# A nanobody against RlpA, mutation by mutation

The target was the probable endolytic peptidoglycan transglycosylase RlpA from Bacteroidota: MLTTRYIRNLTLLAGCLFCLCSCARKITESGKASYYADKFEGRRTASGEKFHQRKLTAAHRTLPFGTKVKVINLANGRSVKVRINDRGPFVQGRIIDLSKKGARKLGIINTGVAPVEIKYKKRK

The starting binder was a 121-residue nanobody: QVQLQESGGGLVQAGGSLRLSCAASGRPISSLELGWYRQAPGKERELVATIFRNGVTLYADSVRGRFTIARDNAKNTVYLQMNSLNPEDTAVYYCNAIYNYGGGSDADEYWGQGTQVTVSS

Predicted starting complex, target first:
């Protein structure tokens, strides 16, 4: 009876450890966000798809294409979720360039740029 | 098109204060995103502070509450007031300016040559 209880408890602990390892780590990155100028409408992104200001997409230097990212405007507290489909920005301190739809939801159309945090799950 | 000249660096004892200045030419600083970066020996260059065109500021966590970025449009100059300095603030400090061509990935980026700040214990 005691041996069975220990085995069940070890299984629960192993399951919890495995669950913790399989719960993806959330990564937070801080920096500046901007958004695409209208001249980029219809151009091919680095992922090969056409860029559209009306879609919730963004550029990031290194995240795999298709990565879902939550962007939080630290000046106003607004947030938006976007999908990475392009590379950049390459300006020092900038970490993400948004479509205009993303920028509007984030409240940065008039400012052009804002301090942000971005959050995403680490992928293999 | 934009030239940046830093001044105000030097040697200061721990707990002391310095004010860095960055005089800009070529564009009004009211049209620029302005910032200070620093690089300590053996470390990568890091953001210290930014002031955006609309006056919003951003600070590195390590300097929040001790450093203040400000600008004087009439003098075309951006400042970094550094208070409560400690030896870990020792670095070359660089002024940075960015002209953004209407929201987007294209921007012109400008750097000063840097000014040394040394904080003795």
């Amino acid at each position: 009876m005691l041996t069975t209880r220990y085995i069940r408890n070890l299984t629960l602990l192993a399951g919890c450890l495995f669950c913790l390892c399989s719960c993806a780590r959330k990564i937070t990155e801080s920096g500046k966000a901007s958004y695409y100028a209208d001249k980029f409408e219809g151009r091919r992104t680095a992922s090969g798809e056409k860029f559209h200001q009306r879609k919730l997409t963004a550029a990031h230097r290194t995240l795999p294409f298709g990565t879902k990212v939550k962007v939080i405007n630290l000046a106003n507290g607004r947030s938006v979720k976007v999908r990475i489909n392009d590379r950049g920005p390459f300006v020092q301190g900038r970490i993400i360039d948004l479509s205009k739809k993303g920028a509007r939801k984030l409240g940065i159309i008039n400012t052009g740029v804002a301090p942000v945090e971005i959050k995403y799950k680490k992928r293999k | 098109q934009v030239q940046l000249q830093e001044s105000g660096g030097g040697l200061v004892q721990a707990g002391g204060s310095l004010r860095l200045s960055c005089a800009a030419s070529g564009r009004p600083i009211s049209s620029l995103e302005l910032g200070w970066y620093r690089q300590a020996p053996g470390k990568e260059r890091e953001l210290v502070a930014t002031i955006f065109r609309n006056g919003v500021t951003l600070y590195a966590d390590s300097v929040r509450g001790r450093f203040t970025i400000a600008r004087d449009n009439a003098k075309n100059t951006v400042y970094l007031q550094m208070n409560s300095l400690n030896p870990e603030d020792t670095a070359v400090y660089y002024c940075n300016a960015i002209y953004n061509y209407g929201g987007g990935s294209d921007a012109d980026e400008y750097w000063g040559q840097g000014t040394q700040v040394t904080v003795s214990s």

Residues are numbered sequentially along each chain, without antibody-specific numbering. All structures and outcomes here are model predictions, untested by experiment.

The site spanned the target's strand residues Lys32, Tyr35, Ala114 and Pro115, loop residues Val91 to Arg94, and helical Lys39 and Phe40. The binder's Glu33 formed salt bridges with Lys32 and Arg94, while its CDR2 lay against Lys32 and Pro115. Each round mutated the best design so far, called the template.

## Round 1: p.Phe52Tyr and p.Asn100Phe

The binder's Phe52, in CDR2, packed against the target's Lys32, Val113, Ala114 and Pro115; its Asn100, in CDR3, grazed Arg94. The variant was predicted to perform far worse than the template. No reliable pose emerged, so neither the added hydroxyl nor the new ring could be singled out.

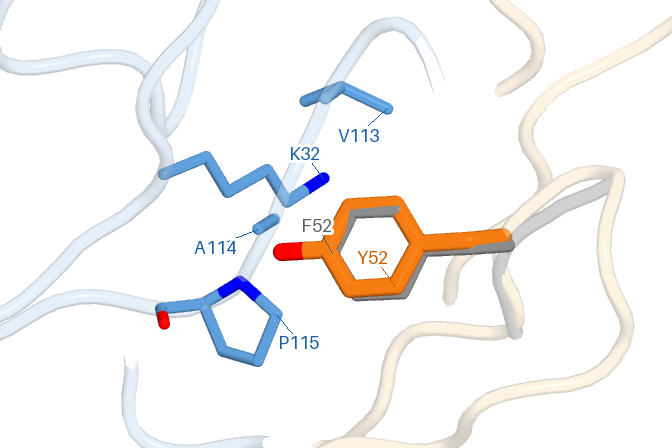
The p.Phe52Tyr variant laid onto the template's pose, with the old side chain gray, the new one orange, and target Lys32, Val113, Ala114 and Pro115 blue. Each close-up shows one of several predicted models, with close polar atoms joined by dashes; the text goes by what most predictions agree on, which may be fewer bonds.

## Round 2: p.Ser31Thr, p.Arg53Thr and p.Gly102Tyr

These binder residues, in CDR1, CDR2 and CDR3 respectively, had no steady target contacts. Of template and variant, the better predicted binder was the variant, which became the template. Tyr102 brushed the target's Ala37 and neither threonine made steady contact, leaving the gain largely unexplained.

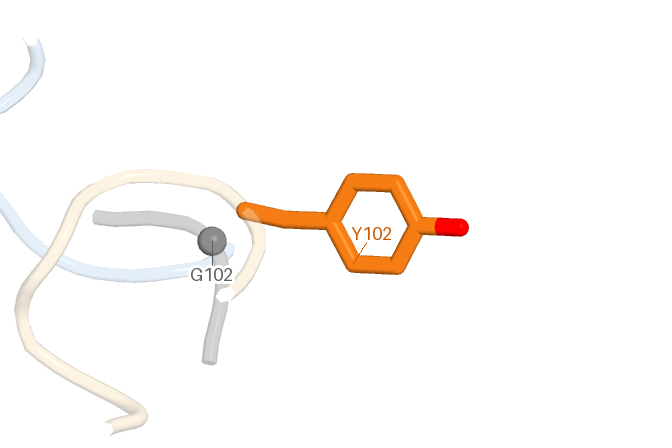
The p.Gly102Tyr mutation, with no target residue near enough to draw.

## Round 3: p.Phe52Asn and p.Ile98Pro

The binder's Phe52 covered the target's Val113 to Pro115, and Ile98, in CDR3, rested on Val91. Calculations indicated that the pair strongly disfavored complex formation. No pose was dependable. Asparagine may have suited the nonpolar patch poorly, or proline may have distorted CDR3's base.

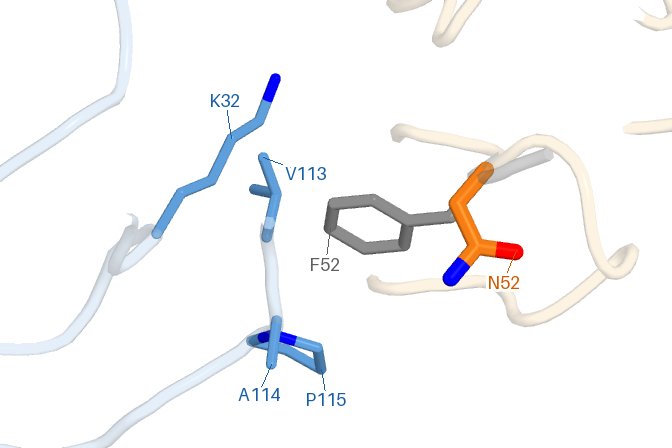
The p.Phe52Asn variant laid onto the template's pose, beside target Lys32, Val113, Ala114 and Pro115.

## Round 4: p.Gly104Leu and p.Ser105Tyr

In the binder's CDR3, Gly104 hydrogen-bonded through its backbone to the target's Arg94, and Ser105 bonded to the backbone of Tyr35 and Ala37. Following these mutations, the target was expected to be bound far less well. The complex could not be placed confidently; perhaps this close-fitting loop lacked room for larger side chains.

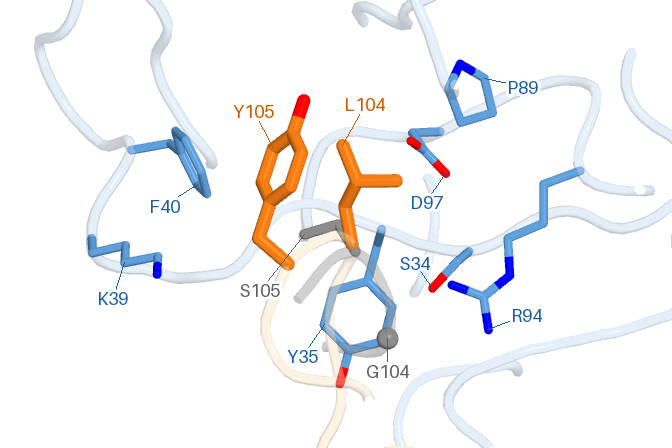
The p.Gly104Leu and p.Ser105Tyr mutations among target residues including Tyr35, Phe40 and Arg94.

## Round 5: p.Leu58Trp and p.Ser105Thr

The binder's Leu58, in CDR2, packed on the target's Pro115, while Ser105 held the backbone of Tyr35 and Ala37. With both mutations in place, predicted binding was much weaker. Trp58 still met Pro115, and Thr105 traded the Ala37 bond for one to Tyr36, also packing on Tyr36 and Asp97. Despite other new contacts, the binder's Tyr37 and Glu109 lost hydrogen bonds to Lys32 and Gln92, suggesting that the added bulk shifted the interface.

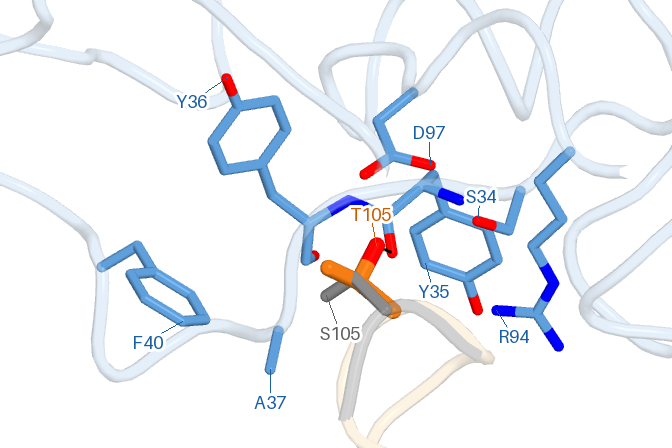
The p.Ser105Thr mutation near target Tyr35, Tyr36, Ala37 and Asp97.

## Round 6: p.Gly103Glu and p.Glu109Pro

In CDR3, the binder's Gly103 paired backbone to backbone with the target's Tyr35, while Glu109 touched Val91 and bonded to Gln92's backbone. The variant performed far worse in the model and had no convincing pose. Either losing glycine's flexibility or removing Glu109's bond could have been responsible.

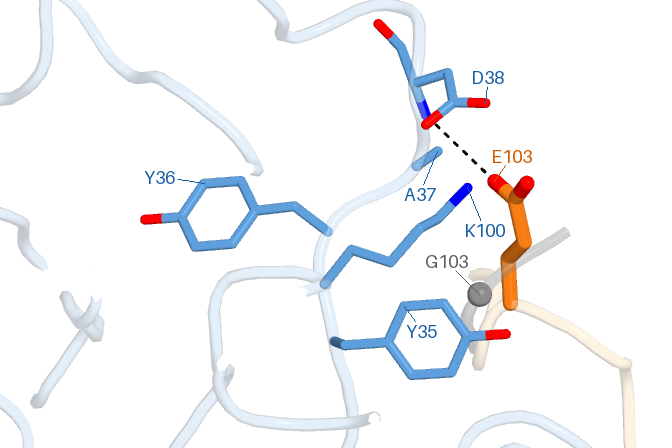
The p.Gly103Glu mutation near target Tyr35, Tyr36, Ala37 and Asp38.

## Round 7: p.Gly103Leu

This time the binder's Gly103, backbone partner of the target's Tyr35, changed alone. The template was by far the better predicted binder. The variant had no reliable pose, suggesting that this position needed glycine's small size or unusual backbone angles.

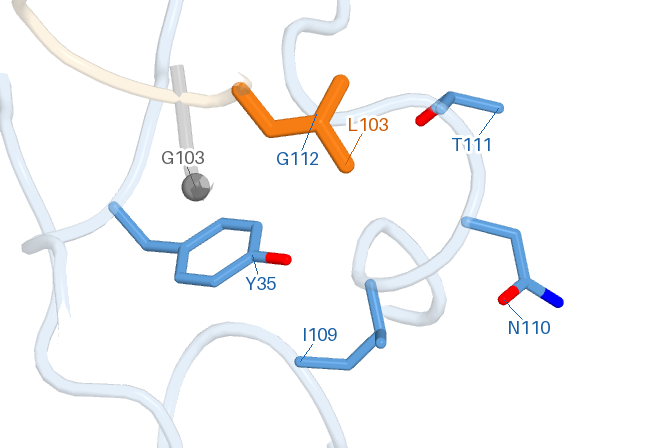
The p.Gly103Leu mutation near target Tyr35, Thr111 and Gly112.

## Round 8: p.Thr50Tyr, p.Ile98Leu and p.Asp106Ile

The binder's Thr50, in CDR2, hydrogen-bonded to the target's Lys32; in CDR3, Ile98 touched Val91 and Asp106 formed a salt bridge with Lys39. Together, the mutations were calculated to strongly disfavor the complex. No pose was trustworthy. Tyrosine might have crowded Lys32, but no mutation was isolated.

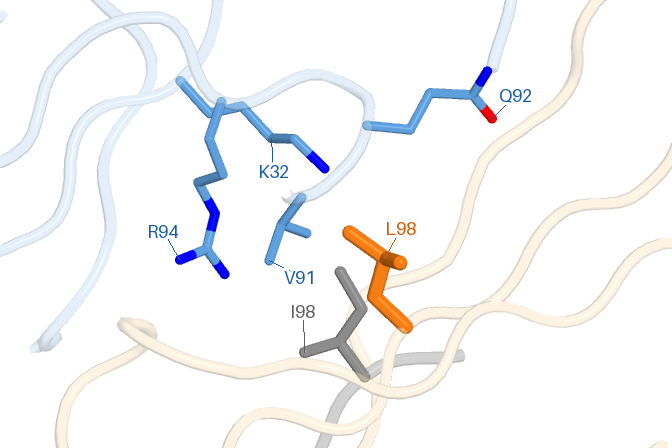
The p.Ile98Leu mutation near target Lys32, Val91, Gln92 and Arg94.

## Round 9: p.Gly103Arg

Arginine replaced the binder's Gly103, which bonded to the target's Tyr35 backbone. The target was predicted to be bound much more poorly. Arg103 only skimmed Tyr35 and Ala37, its backbone bond was gone, and the binder's Ser105 lost bonds to both residues. A side chain here apparently disturbed the neighboring loop too.

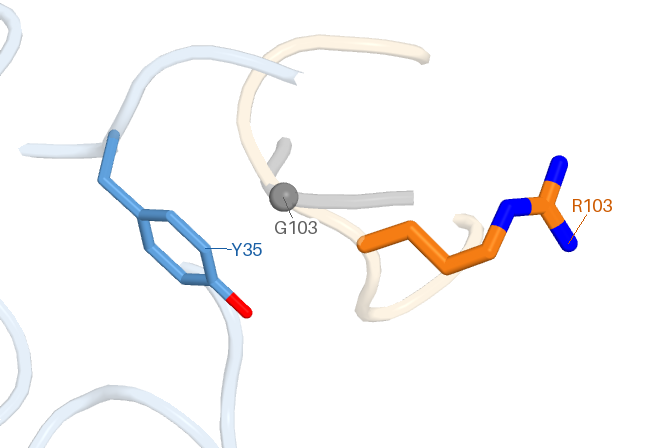
The p.Gly103Arg mutation beside target Tyr35.

## Round 10: p.Val56Ile, p.Asn100Ser and p.Tyr102Gly

The binder's Val56, in CDR2, packed on the target's Ala75 and Pro115, Asn100 now hydrogen-bonded to Arg94, and Tyr102 grazed Ala37. With these mutations, computed binding was weaker. Ile56 and Ser100 kept those contacts and Gly102 gained a backbone bond to Ala37, though the binder's Tyr37 left Gly93. The contacts offered no clear explanation.

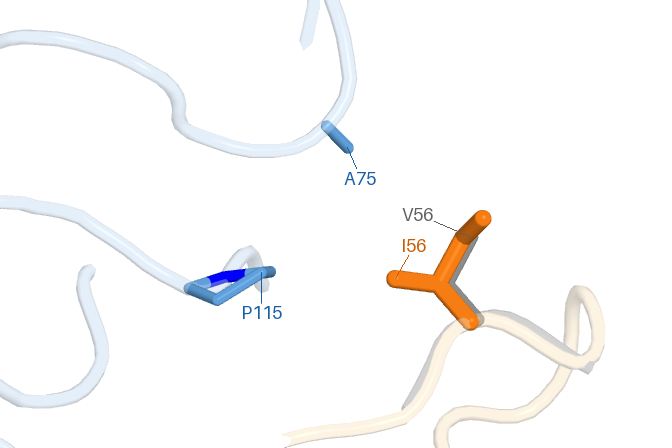
The p.Val56Ile mutation beside target Ala75 and Pro115.

## Round 11: p.Gly104Asn

The backbone of the binder's Gly104 bonded to the target's Arg94. The variant was predicted to fare far worse than the template. Asn104 instead packed on Ala37 and paired with Tyr35's backbone, while the binder's Gly103 and Ser105 lost their own pairings with Tyr35. The loop seemed to have slipped out of register.

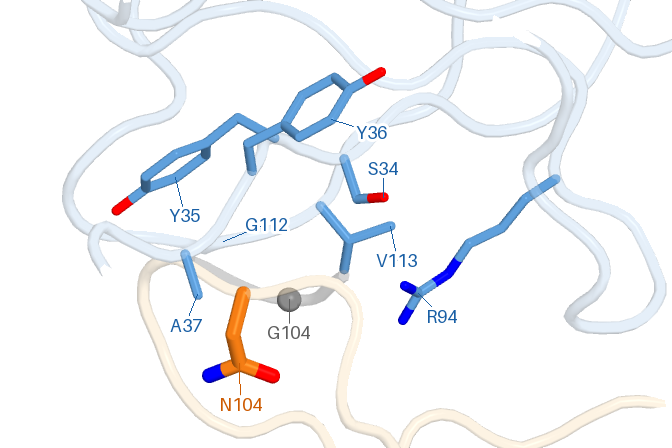
The p.Gly104Asn mutation near target Tyr35, Ala37 and Arg94.

## Round 12: p.Phe52Leu

The binder's Phe52 spanned the target's Lys32 and Val113 to Pro115. Of the two designs, the template was the better modelled binder. Leu52 kept Val113 and Ala114 but missed Lys32 and Pro115, and the binder's Tyr37 switched its hydrogen bond from Lys32 to Gly93. Leucine probably covered too little of the patch.

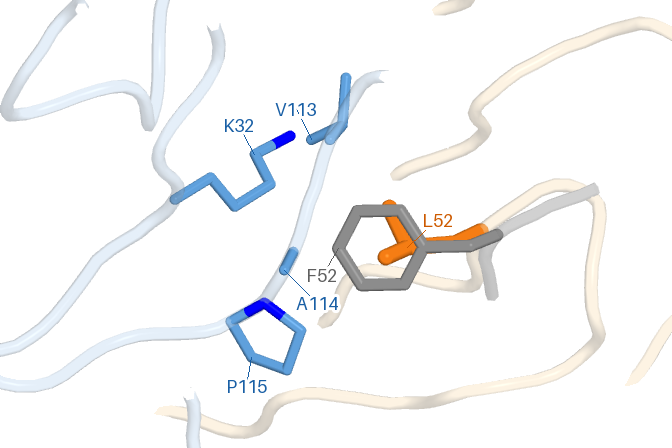
The p.Phe52Leu mutation beside target Lys32, Val113, Ala114 and Pro115.

## Round 13: p.Asn100Asp and p.Asp106Trp

The binder's Asn100 bonded to the target's Arg94, and Asp106 paired with Lys39. Calculations indicated that these mutations heavily disfavored binding, and they yielded no credible pose. Aspartate could in principle pair with arginine, but tryptophan may have been too large; their effects were not separable.

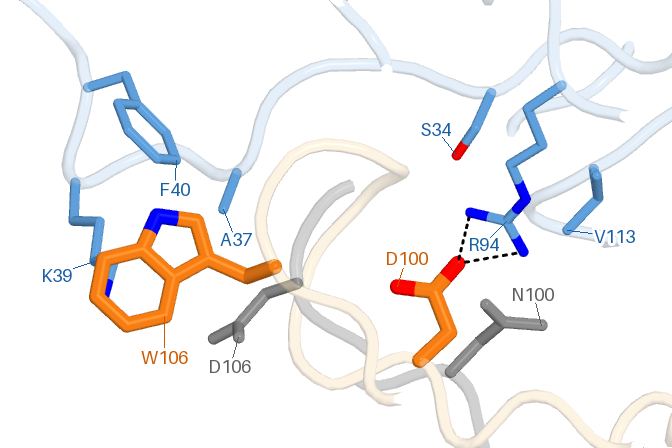
The p.Asn100Asp and p.Asp106Trp mutations near target Lys39, Phe40 and Arg94.

## Round 14: p.Phe52Val, p.Tyr102Val and p.Gly103Asp

The binder's Phe52 covered the patch around the target's Pro115, Tyr102 grazed Ala37, and Gly103 bonded to Tyr35. Afterward, the target was expected to be bound far more weakly. No pose was convincing, consistent with the earlier single replacements of Phe52 and Gly103. Little could be learned about Val102.

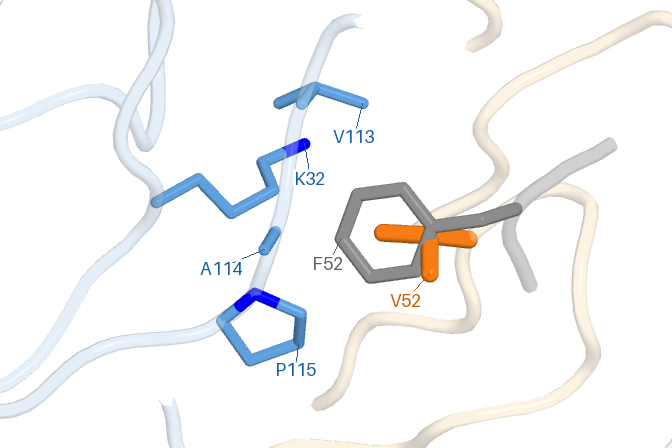
The p.Phe52Val mutation beside target Lys32, Val113, Ala114 and Pro115.

## Round 15: p.Leu58Gly

The binder's Leu58 lay against the target's Pro115. With glycine in its place, predicted binding was much weaker. No dependable pose remained, probably because nonpolar packing was lost, although glycine could also have loosened the binder's strand.

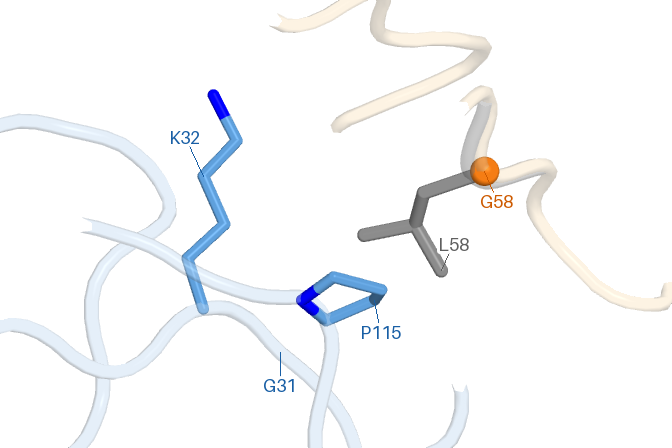
The p.Leu58Gly variant laid onto the template's pose, near target Gly31, Lys32 and Pro115.

## Round 16: p.Ile98Val and p.Asp106Val

The binder's Ile98 packed on the target's Val91, and Asp106 bridged to Lys39. The variant performed better in the model and became the template. Val98 kept Val91, while Val106 exchanged the salt bridge for packing on Phe40. The binder's Tyr102 and Ser105 also settled against Ala37 and Tyr36. Compact nonpolar packing may have outweighed an exposed charge pair, though neither valine was tested alone.

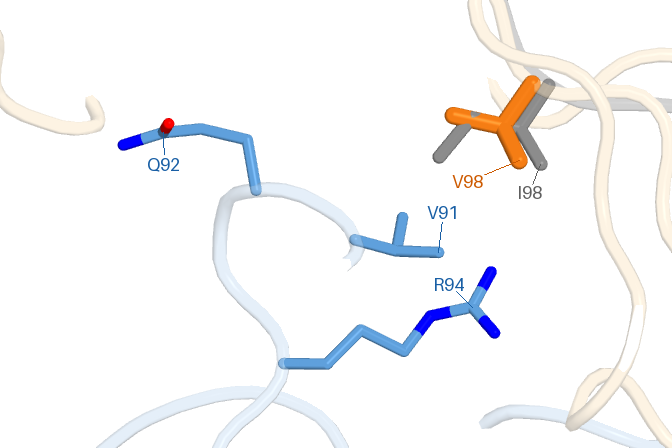
The p.Ile98Val mutation near target Val91, Gln92 and Arg94.

## Round 17: p.Tyr102Ile

The binder's Tyr102 now packed on the target's Ala37. Of template and variant, the better predicted binder was the variant, so it was kept. Ile102 only brushed Tyr35 and Ala37, but the binder's Asn100 gained packing on Val113. The benefit may have come indirectly, through the loop's shape.

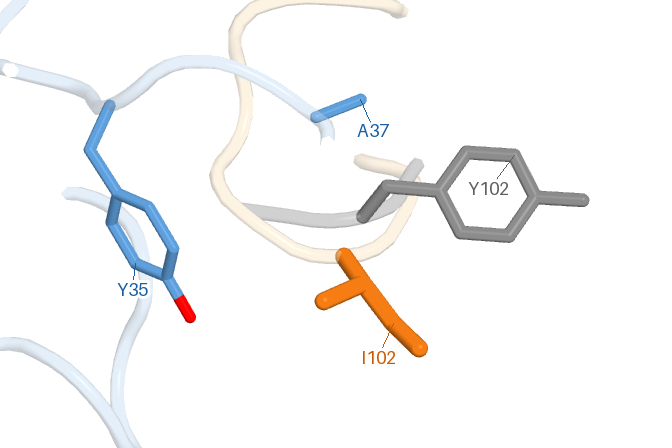
The p.Tyr102Ile mutation near target Tyr35 and Ala37.

## The resulting design

The best design carried p.Ser31Thr, p.Arg53Thr, p.Ile98Val, p.Gly102Ile and p.Asp106Val, and was predicted to bind far better than the start, with a confidently modelled interface: QVQLQESGGGLVQAGGSLRLSCAASGRPISTLELGWYRQAPGKERELVATIFTNGVTLYADSVRGRFTIARDNAKNTVYLQMNSLNPEDTAVYYCNAVYNYIGGSVADEYWGQGTQVTVSS

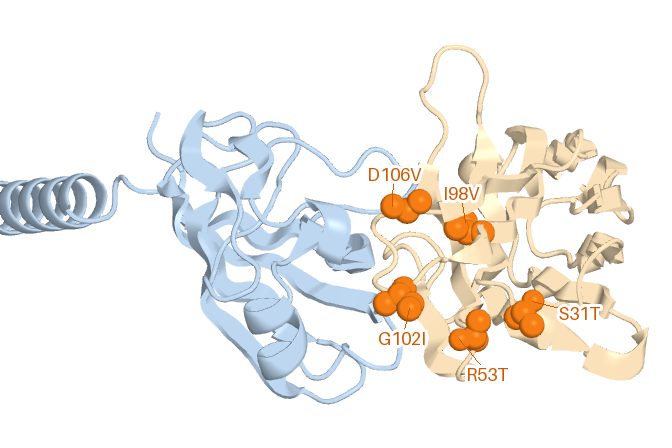
The final complex, with the target pale blue, the binder pale orange and the changed side chains as orange spheres.

## What the target wants

The predictions favored nonpolar cover over the target's Val113 to Pro115, supplied by the binder's Phe52 and Leu58 with Val56 alongside. They also favored a Gly103-Gly104-Ser105 loop hydrogen-bonded to the target's Tyr35, Ala37 and Arg94. Around these, the best model retained the binder's Glu33, Tyr37 and Thr50 as polar partners for Lys32, Glu33 and Asn100 for Arg94, and Tyr37, Glu109 and Trp111 against Gln92.

Valines at binder positions 98 and 106, facing the target's Val91 and Phe40, were favored as a pair, with no need for the Lys39 salt bridge. Isoleucine was preferred to tyrosine at 102. The predictions argued against adding side chains at 103 or 104, shrinking Phe52 or stripping Leu58, and, less conclusively, against enlarging Ser105.